# Reading a nanobody interface, swap by swap

The target is an antibiotic biosynthesis monooxygenase from Streptomycetaceae, possibly a single domain of it: MSVQATNTFHTKPGRAGELISTLRRVLPDTLTHGGCEEIRLWRDQDDEDRVVSITRWTTRGDYESYLTWREGTGDTAMFRELLTEDMEVRYYDEVFTAEA

The starting binder is a nanobody (VHH): QVQLQESGGGLVQAGGSLRLSCAASGRTDSILVVGWFRQAPGKEREFVATIFSDLLFTYYTDSVKGRFTISRDNAKNTVYLQMNSLKPDDTAVYYCAALTGGGPRPTEADGYDYWGQGTQVTVSS

The two are predicted to dock like this:
């Protein structure tokens, strides 16, 4: 069963646009890394400095392997300057789906 | 080449605190992830906590979550493990390790390329 991973980013005031620009550039190649099934990037409507990536993976291990791979590319080196705290990652199993 | 040296271990009463340090030297710019692992007598080495350099991720094994905090001082090339509310079950040799090649899971020891010599933590009842 697929795993949903959420990754919450908290940027410095006024810096979310820079984070989003970076993520738009680097996230698409994530789909070529083993196990990635879908990528969505969302910005909080009430806190413009809060951004969430929501991704689906074949396994949790695929996502964790991807994270060390991404670290090794250097693509996200500027995150230290943009973020105010550690990224929060959570993993979810689907419990129930209702569709229109 | 990366060298790692742990310090800060010792004997402490249950409920107490210790702060472990992992000082890195050599090619520290090649370090992607630092992890803490521990090994109790007669047991396999187990994952404790990890911290990423750029992505600012931290991971903790469930048994230490809320009690242990991993952090980093980049100016000193040192990673810390603050251990609060210590329990006898936390007794182990604690190792720091560095992952320098991307792809391995950060919770698995086999992916880490460089290891310290270990520091003993003993928690008495």
């Amino acid at each position: 069963m697929s795993v949903q991973a959420t990754n919450t980013f908290h940027t410095k005031p006024g810096r979310a646009g820079e984070l989003i620009s970076t993520l738009r550039r680097v996230l698409p190649d994530t789909l070529t890394h083993g196990g990635c099934e879908e990528i969505r990037l969302w910005r909080d409507q009430d806190d413009e400095d809060r951004v969430v990536s929501i991704t689906r993976w074949t396994t949790r291990g695929d996502y964790e392997s991807y994270l060390t791979w991404r670290e090794g590319t250097g693509d996200t080196a500027m995150f230290r300057e943009l973020l105010t705290e550690d990224m929060e990652v959570r993993y979810y199993d689907e419990v129930f789906t209702a569709e229109a | 080449q990366v060298q790692l040296q742990e310090s800060g271990g010792g004997l402490v009463q249950a409920g107490g605190s210790l702060r472990l340090s992992c000082a890195a030297s050599g090619r520290t710019d090649s370090i992607l992830v630092v992890g803490w692992f521990r090994q109790a007598p007669g047991k396999e080495r187990e994952f404790v906590a990890t911290i990423f350099s750029d992505l600012l991720f931290t991971y903790y094994t469930d048994s230490v979550k809320g009690r242990f905090t991993i952090s980093r001082d980049n100016a000193k090339n040192t990673v810390y493990l603050q251990m609060n509310s210590l329990k006898p079950d936390d007794t182990a040799v604690y190792y720091c390790a560095a992952l320098t090649g991307g792809g391995p899971r950060p919770t698995e020891a086999d992916g880490y390329d460089y290891w310290g010599q270990g520091t003993q933590v003993t928690v008495s009842s």

The site spans a helical stretch of the target, including Glu64, Leu67, Thr68, Glu71 and Arg80, and runs on through loop residues Asp86 and Met87 to Val89 in a strand. The nanobody meets it mainly with CDR2 and CDR3. Numbering is sequential along each chain, with no antibody scheme applied.

All structures and changes in binding here are computed, and none is measured. Each variant makes one or more swaps in the nanobody and is compared with the working design, the best so far.

## 1. p.Gly103Gln

Gly103 in CDR3 makes backbone hydrogen bonds to the target's Ser65 and Thr68. What happens when it acquires a long polar side chain?

Result: Predicted affinity decreases, and glycine stays. Gln103 reaches the target's His33 and Trp69, hydrogen bonding to the histidine, but loses the Thr68 bond. Binder Phe52 and Pro106 also lose their packing against Thr68, so making room for a side chain may disturb the surrounding fit.

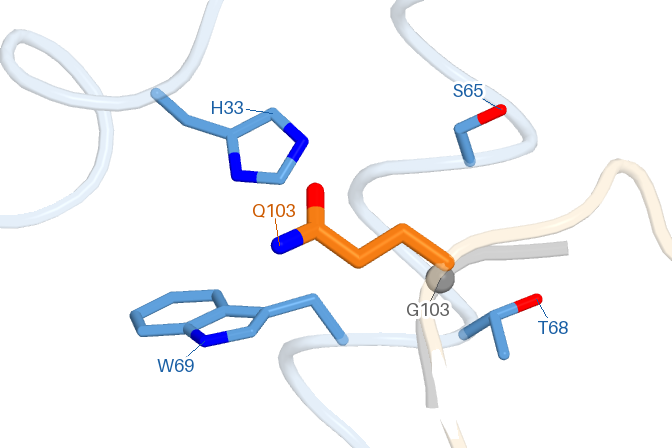
The p.Gly103Gln swap, with the old side chain in gray, the new one in orange and target His33, Ser65, Thr68 and Trp69 in blue. Dashes in these pictures mark polar contacts in a single prediction; a bond that most other predictions lack is treated as absent in the text.

## 2. p.Leu32Arg

Leu32 in CDR1 rests against the target's Glu71 and Gly72. How does a positive charge fare beside that glutamate?

Result: The swap is predicted to be damaging and is dropped. Arg32 touches Glu71 without forming a salt bridge and gives up Gly72. A compact nonpolar group probably covers this patch better.

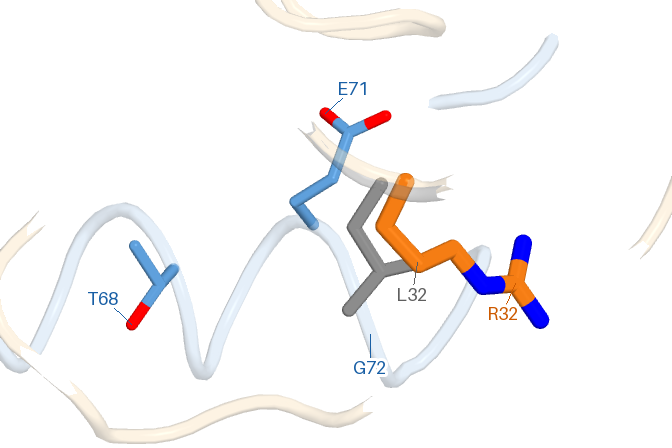
The p.Leu32Arg swap beside target Thr68, Glu71 and Gly72.

## 3. p.Leu32Asp, p.Phe52Trp and p.Gly102Ala

Leu32 covers the target's Glu71 and Gly72, Phe52 in CDR2 lies across Leu67, Thr68 and Glu71, and Gly102 in CDR3 grazes Thr68 and Trp69. What do an acid, a larger ring and an added methyl do together?

Result: Predicted affinity decreases sharply, and the variant is discarded. It cannot be placed reliably on the target. Repulsion from Glu71 or crowding by tryptophan is plausible, but neither is tested alone.

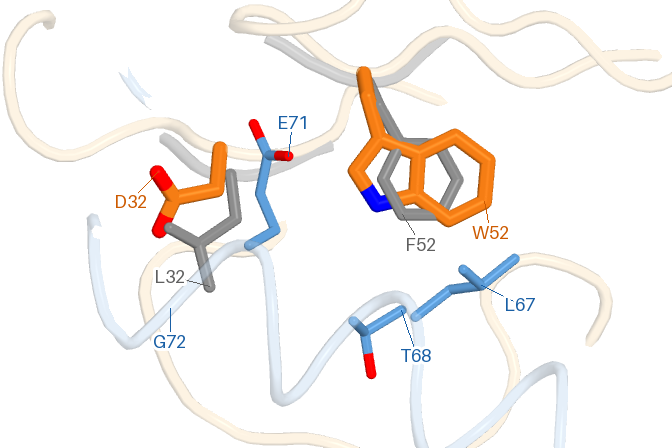
The p.Phe52Trp and p.Leu32Asp swaps, laid onto the earlier design's pose near target Leu67, Thr68, Glu71 and Gly72.

## 4. p.Val33Glu, p.Leu55Ser and p.Tyr59Phe

Val33 in CDR1 brushes the target's Thr68. In CDR2, Leu55 nestles among target Thr76, Phe79 and Met87 with a backbone hydrogen bond to Glu71, while Tyr59 hydrogen bonds to Tyr91. How does this redistribution of polar groups play out?

Result: The combination is predicted to be severely damaging, with no trustworthy binding arrangement, and is set aside. Serine would leave a largely hydrophobic patch poorly filled, though the other swaps may matter too.

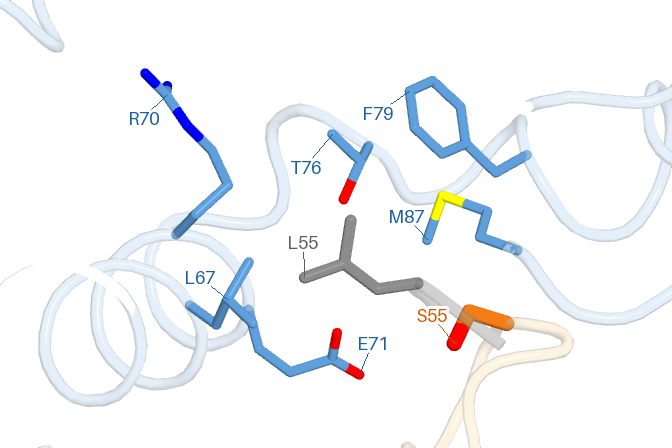
The p.Leu55Ser swap, laid onto the earlier design's pose among target Leu67, Glu71, Thr76, Phe79 and Met87.

## 5. p.Val33Leu, p.Gly103Ile and p.Arg105Lys

Val33 lightly touches the target's Thr68, and Gly103 bonds to Ser65 and Thr68. Arg105 in CDR3 lies along target Gly61, Glu64 and Ser65, forming a salt bridge with Glu64. What follows from adding bulk at the first two and exchanging bases at the third?

Result: Predicted affinity decreases steeply, so the working design stands. The modelled complex is too uncertain to read. Branched isoleucine may not fit where glycine sat, but this variant cannot apportion blame.

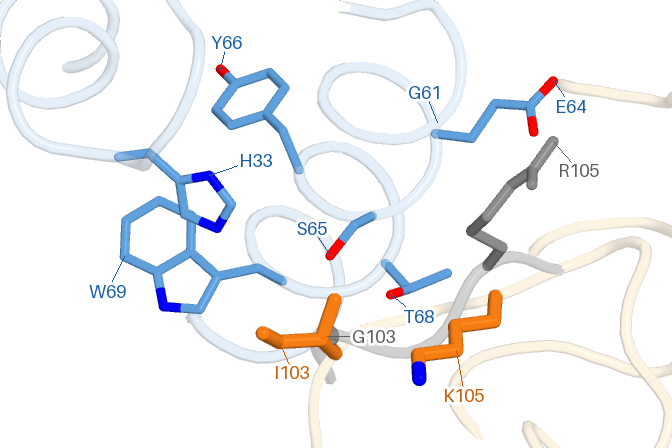
The p.Gly103Ile and p.Arg105Lys swaps, laid onto the earlier design's pose near target His33, Glu64, Ser65, Thr68 and Trp69.

## 6. p.Thr58Arg

Thr58 in CDR2 only just reaches the target's Asp86. What does a longer, positively charged side chain do here?

Result: Predicted affinity increases, and this becomes the working design. Arg58 lies against Asp86 and forms a salt bridge with it. Length and complementary charge apparently turn a marginal contact into a useful one.

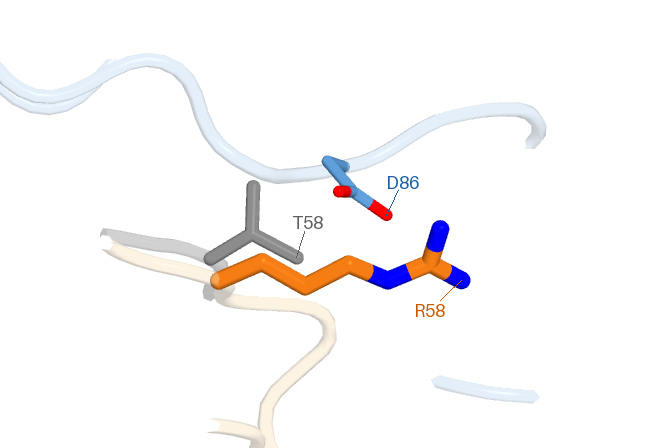
The p.Thr58Arg swap next to target Asp86.

## 7. p.Asp54Leu

Asp54 in CDR2 touches the target's Ala77 and makes a backbone hydrogen bond to Glu71, whose negative charge lies near its own. In the starting model it also pairs with target Arg80. How does a nonpolar residue compare?

Result: The swap is predicted to be advantageous and is carried forward. Leu54 keeps the backbone bond and fits against Glu71, Gly74 and Ala77, while binder Leu55 gains contact with target Leu67. Relief of charge repulsion and closer packing probably both contribute.

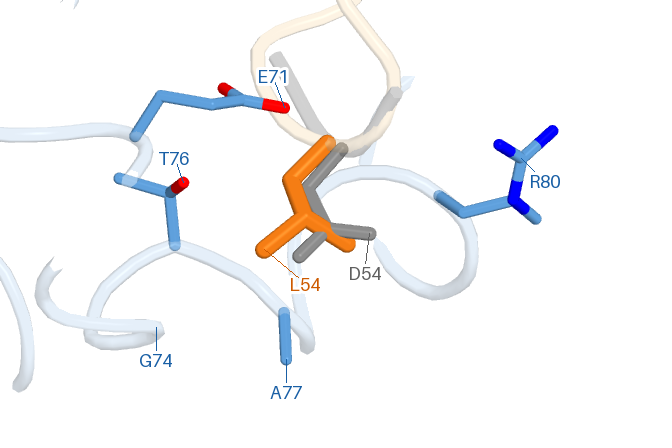
The p.Asp54Leu swap among target Glu71, Gly74, Ala77 and Arg80.

## 8. p.Phe52His, p.Leu54Tyr and p.Gly102Thr

Phe52 spans the target's Leu67, Thr68 and Glu71, Leu54 meets Glu71, Gly74 and Ala77, and Gly102 skims Thr68 and Trp69. What if all three take side chains that can hydrogen bond?

Result: A large decrease in predicted affinity rules the variant out. No dependable pose emerges. Altering two nonpolar CDR2 contacts may spoil the fit around Glu71, although the swaps cannot be judged separately.

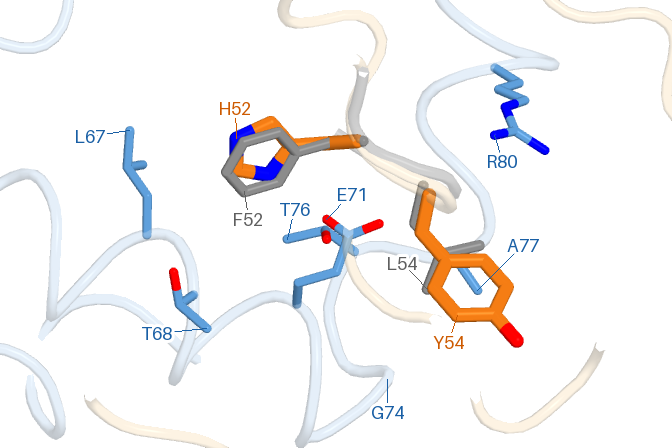
The p.Leu54Tyr and p.Phe52His swaps near target Leu67, Thr68, Glu71, Gly74 and Ala77.

## 9. p.Ala109Pro

Ala109 in CDR3 has no consistent contact with the target. Does restricting the backbone here matter?

Result: Proline is predicted to be tolerated, with affinity essentially unchanged, and is not adopted. It too stays clear of the target, which probably explains the indifference.

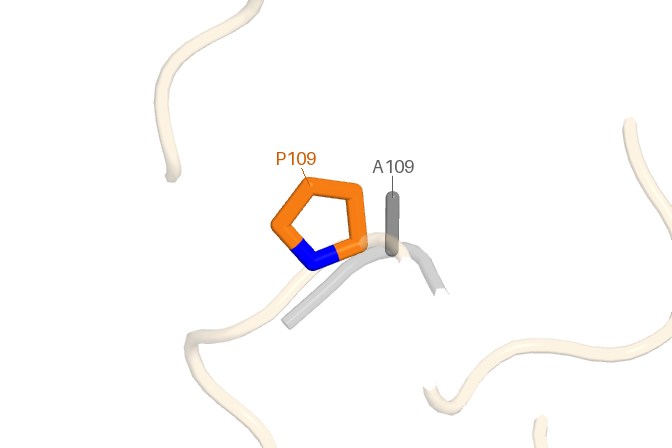
The p.Ala109Pro swap, with no target residue close enough to be drawn.

## 10. p.Pro104Ala

Pro104 in CDR3 makes a backbone hydrogen bond to the target's Thr68. What happens without its ring?

Result: Predicted affinity holds about level, and proline stays. Ala104 preserves the bond, and binder Thr107 gains a hydrogen bond to target Glu64. The backbone seems to matter more here than the ring.

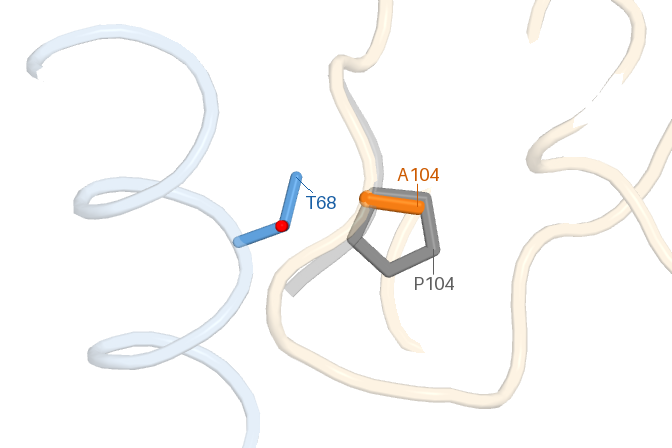
The p.Pro104Ala swap beside target Thr68.

## 11. p.Tyr59Val, p.Gly101Gln and p.Pro106Gln

In the working design, Tyr59 merely grazes the target's Arg60. In CDR3, Gly101 makes no lasting contact, while Pro106 presses against target Glu64 and Thr68. What comes of a smaller residue at 59 and two glutamines?

Result: Predicted affinity increases, and all three swaps enter the working design. Val59 and Gln101 have no steady partner, and Gln106 only brushes Glu64 and Thr68. Binder Phe52 and Arg58 gain backbone hydrogen bonds to target Arg80 and Asp86, respectively, while binder Leu55 loses Leu67 and Arg105 loses Ser65. The loops may settle differently, but no single swap can claim the benefit.

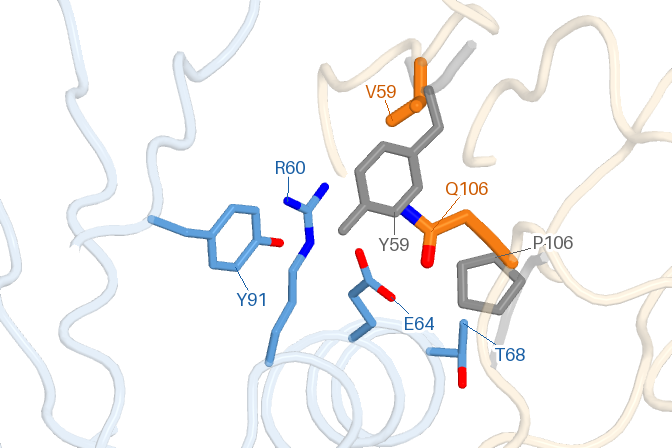
The p.Pro106Gln and p.Tyr59Val swaps with target Arg60, Glu64, Thr68 and Tyr91.

## 12. p.Phe52Gly

Phe52 covers the target's Leu67, Thr68 and Glu71 and now has a backbone bond to Arg80. What does removing its side chain do?

Result: The swap is predicted to be highly damaging and is rejected. Gly52 retains only a faint contact with Glu71. Its neighbors rearrange, with binder Phe57 leaving target Val89 and Arg58 losing its backbone bond to Asp86. The phenyl ring probably both covers the helix and organizes CDR2.

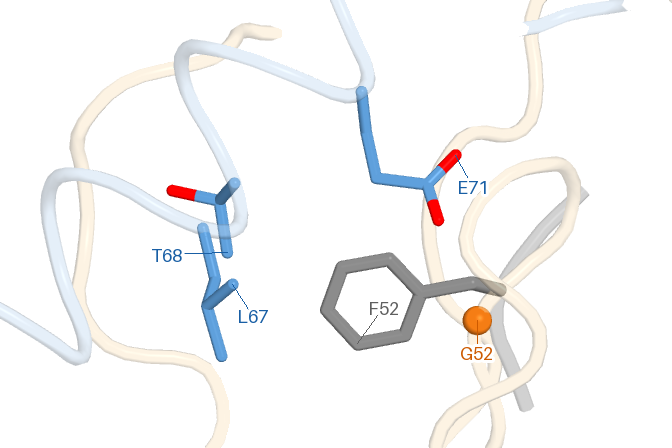
The p.Phe52Gly swap opposite target Leu67, Thr68 and Glu71.

## 13. p.Gly103Tyr

Gly103 still bonds through the backbone to the target's Ser65 and Thr68. How does an aromatic ring fare here?

Result: Predicted affinity decreases, so glycine remains. Tyr103 contacts target His33, Thr68 and Trp69 but loses the Thr68 hydrogen bond. Binder Phe52 lets go of Thr68 and Arg80. As with glutamine, new contacts seem to come at the expense of the existing fit.

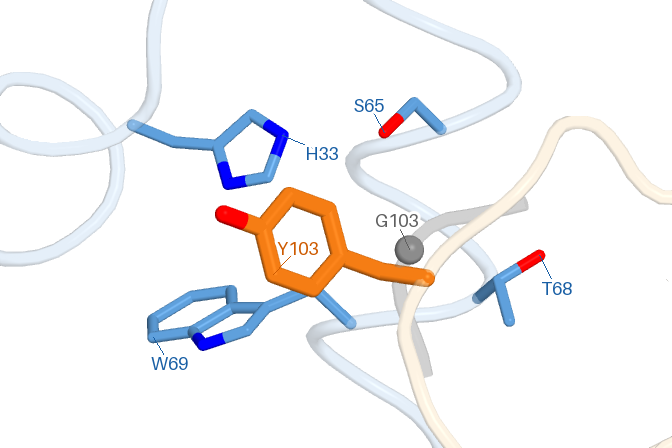
The p.Gly103Tyr swap among target His33, Ser65, Thr68 and Trp69.

## 14. p.Leu54Glu

Leu54 sits against the target's Glu71, Gly74 and Ala77, with Arg80 nearby. What about an acid with more reach than the original aspartate?

Result: Glutamate is predicted to be damaging, and leucine is kept. Glu54 maintains the Glu71 backbone bond and touches Glu71 and Ala77, but loses Gly74 and forms no bridge to Arg80. Both acids trail leucine, suggesting that this spot prefers nonpolar packing to negative charge.

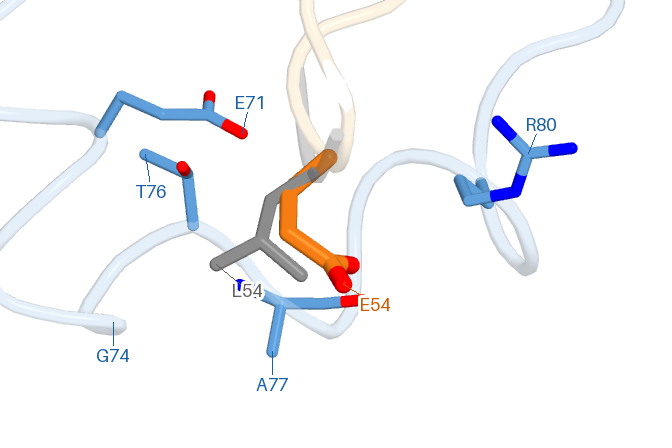
The p.Leu54Glu swap near target Glu71, Gly74, Ala77 and Arg80.

## 15. p.Gly103Gln

Gly103 retains its bonds to the target's Ser65 and Thr68, but the working design has changed since variant 1. How does glutamine behave in this setting?

Result: Predicted affinity decreases again, and the swap is dropped. Gln103 hydrogen bonds to target His33 and touches Trp69, but the Thr68 bond disappears, as do binder Phe52's contacts with Thr68 and Arg80. The repeat suggests that the cost belongs to the position itself.

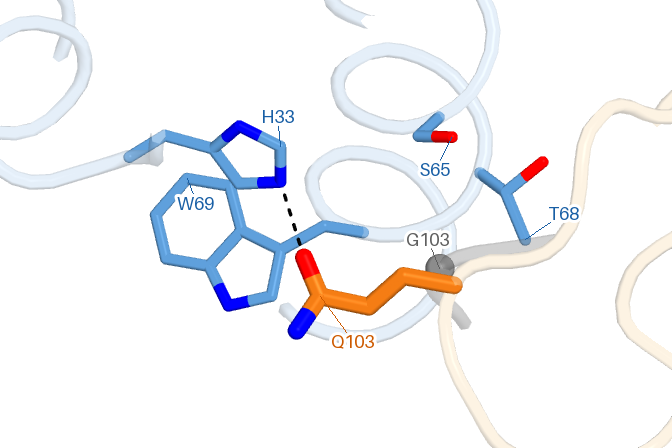
The p.Gly103Gln swap with target His33, Ser65, Thr68 and Trp69.

## 16. p.Arg105Lys

Arg105 lies against the target's Gly61 and Glu64, with a salt bridge to the latter. Does the choice of base matter?

Result: Lysine is predicted to be tolerated, with no clear gain, so arginine stays. Lys105 keeps the packing but lacks the salt bridge, which therefore seems dispensable. This swap alone is unlikely to explain variant 5.

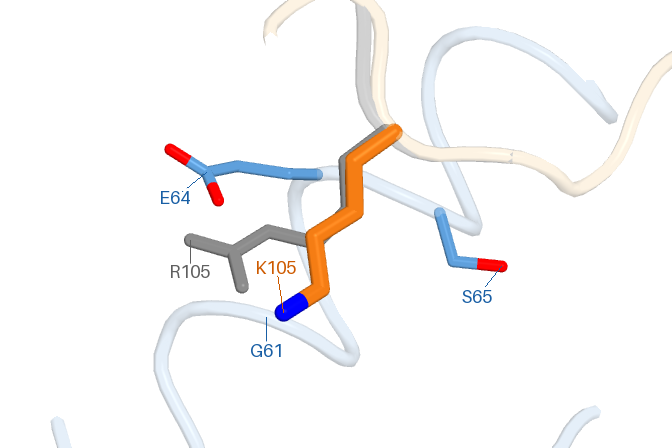
The p.Arg105Lys swap alongside target Gly61, Glu64 and Ser65.

## 17. p.Ser53Tyr, p.Leu56Phe and p.Leu99Ile

In CDR2, Ser53 makes backbone bonds to the target's Glu71 and Arg80, while Leu56 touches Arg80, Leu83 and Glu85 and pairs backbone to backbone with Met87. Leu99 in CDR3 leans on target Thr68. What do two aromatics and a shifted branch bring?

Result: Predicted affinity is little changed, and the working design stands. Tyr53 and Phe56 preserve the backbone bonds, and Phe56 extends to target Thr84 and Asp86, while Ile99 eases away from Thr68. Gains and losses may cancel, or each may be small.

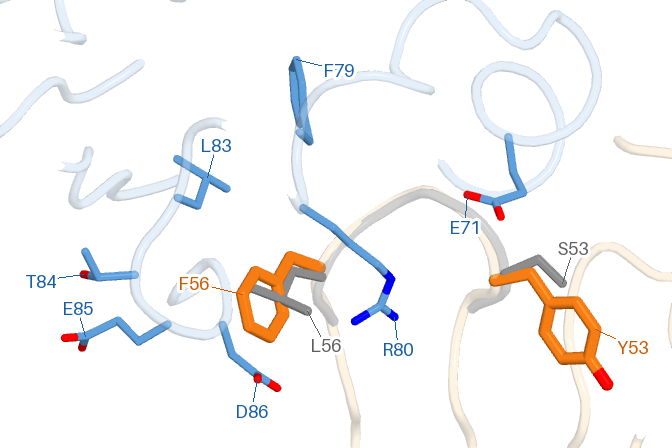
The p.Leu56Phe and p.Ser53Tyr swaps near target Glu71, Arg80, Leu83, Thr84, Glu85 and Asp86.

## 18. p.Gly103Pro

Gly103 holds its backbone bonds to the target's Ser65 and Thr68. What does a compact, rigid ring do in its place?

Result: Predicted affinity decreases markedly, and glycine is retained. Pro103 keeps both bonds, although binder Leu99 loses target Thr68 and Phe52 loses its Arg80 bond. These contacts do not fully explain so large a drop. Across all the replacements here, glycine's small size and backbone freedom look like the common need.

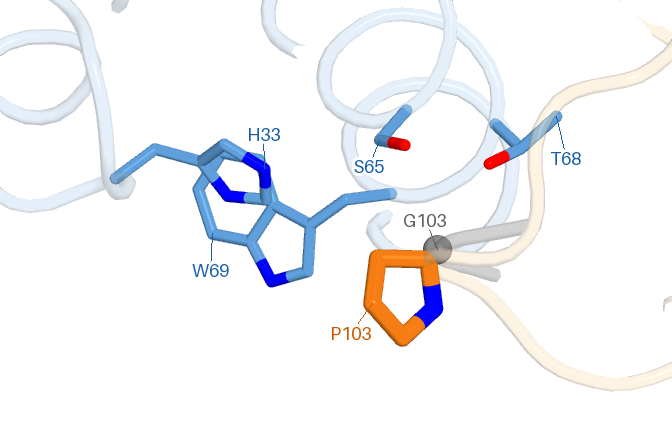
The p.Gly103Pro swap near target His33, Ser65, Thr68 and Trp69.

## The final design and what the target asks for

The best design is variant 11, carrying p.Asp54Leu, p.Thr58Arg, p.Tyr59Val, p.Gly101Gln and p.Pro106Gln. Its predicted affinity is far above that of the start, and its interface is modelled with confidence.

Final sequence: QVQLQESGGGLVQAGGSLRLSCAASGRTDSILVVGWFRQAPGKEREFVATIFSLLLFRVYTDSVKGRFTISRDNAKNTVYLQMNSLKPDDTAVYYCAALTQGGPRQTEADGYDYWGQGTQVTVSS

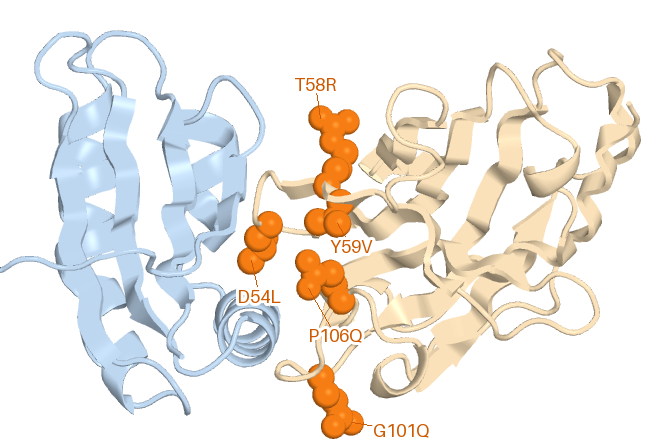
The whole final complex, with the target in pale blue, the binder in pale orange and side chains that differ from the start as orange spheres.

The predictions favor a largely hydrophobic CDR2, with binder Phe52 across the target's Leu67, Thr68 and Glu71, and Leu54 against Glu71, Gly74 and Ala77. Binder Leu55, Leu56 and Phe57 extend that surface toward target Phe79, Leu83, Met87 and Val89, though none is tested alone. Backbone hydrogen bonds fasten the loop to target Glu71, Arg80, Asp86 and Met87.

Around this core, the predictions favor arginine at binder position 58 to pair with target Asp86, leucine at 32, and glycine at 103 against target Ser65 and Thr68. Binder positions 104, 105 and 109 accept the alternatives tried, while the swaps at 59, 101 and 106 are supported only as a set.

The models argue against removing the ring at binder position 52, placing an acid at 54 or arginine at 32, and replacing Gly103, even with a side chain that reaches new partners on the target.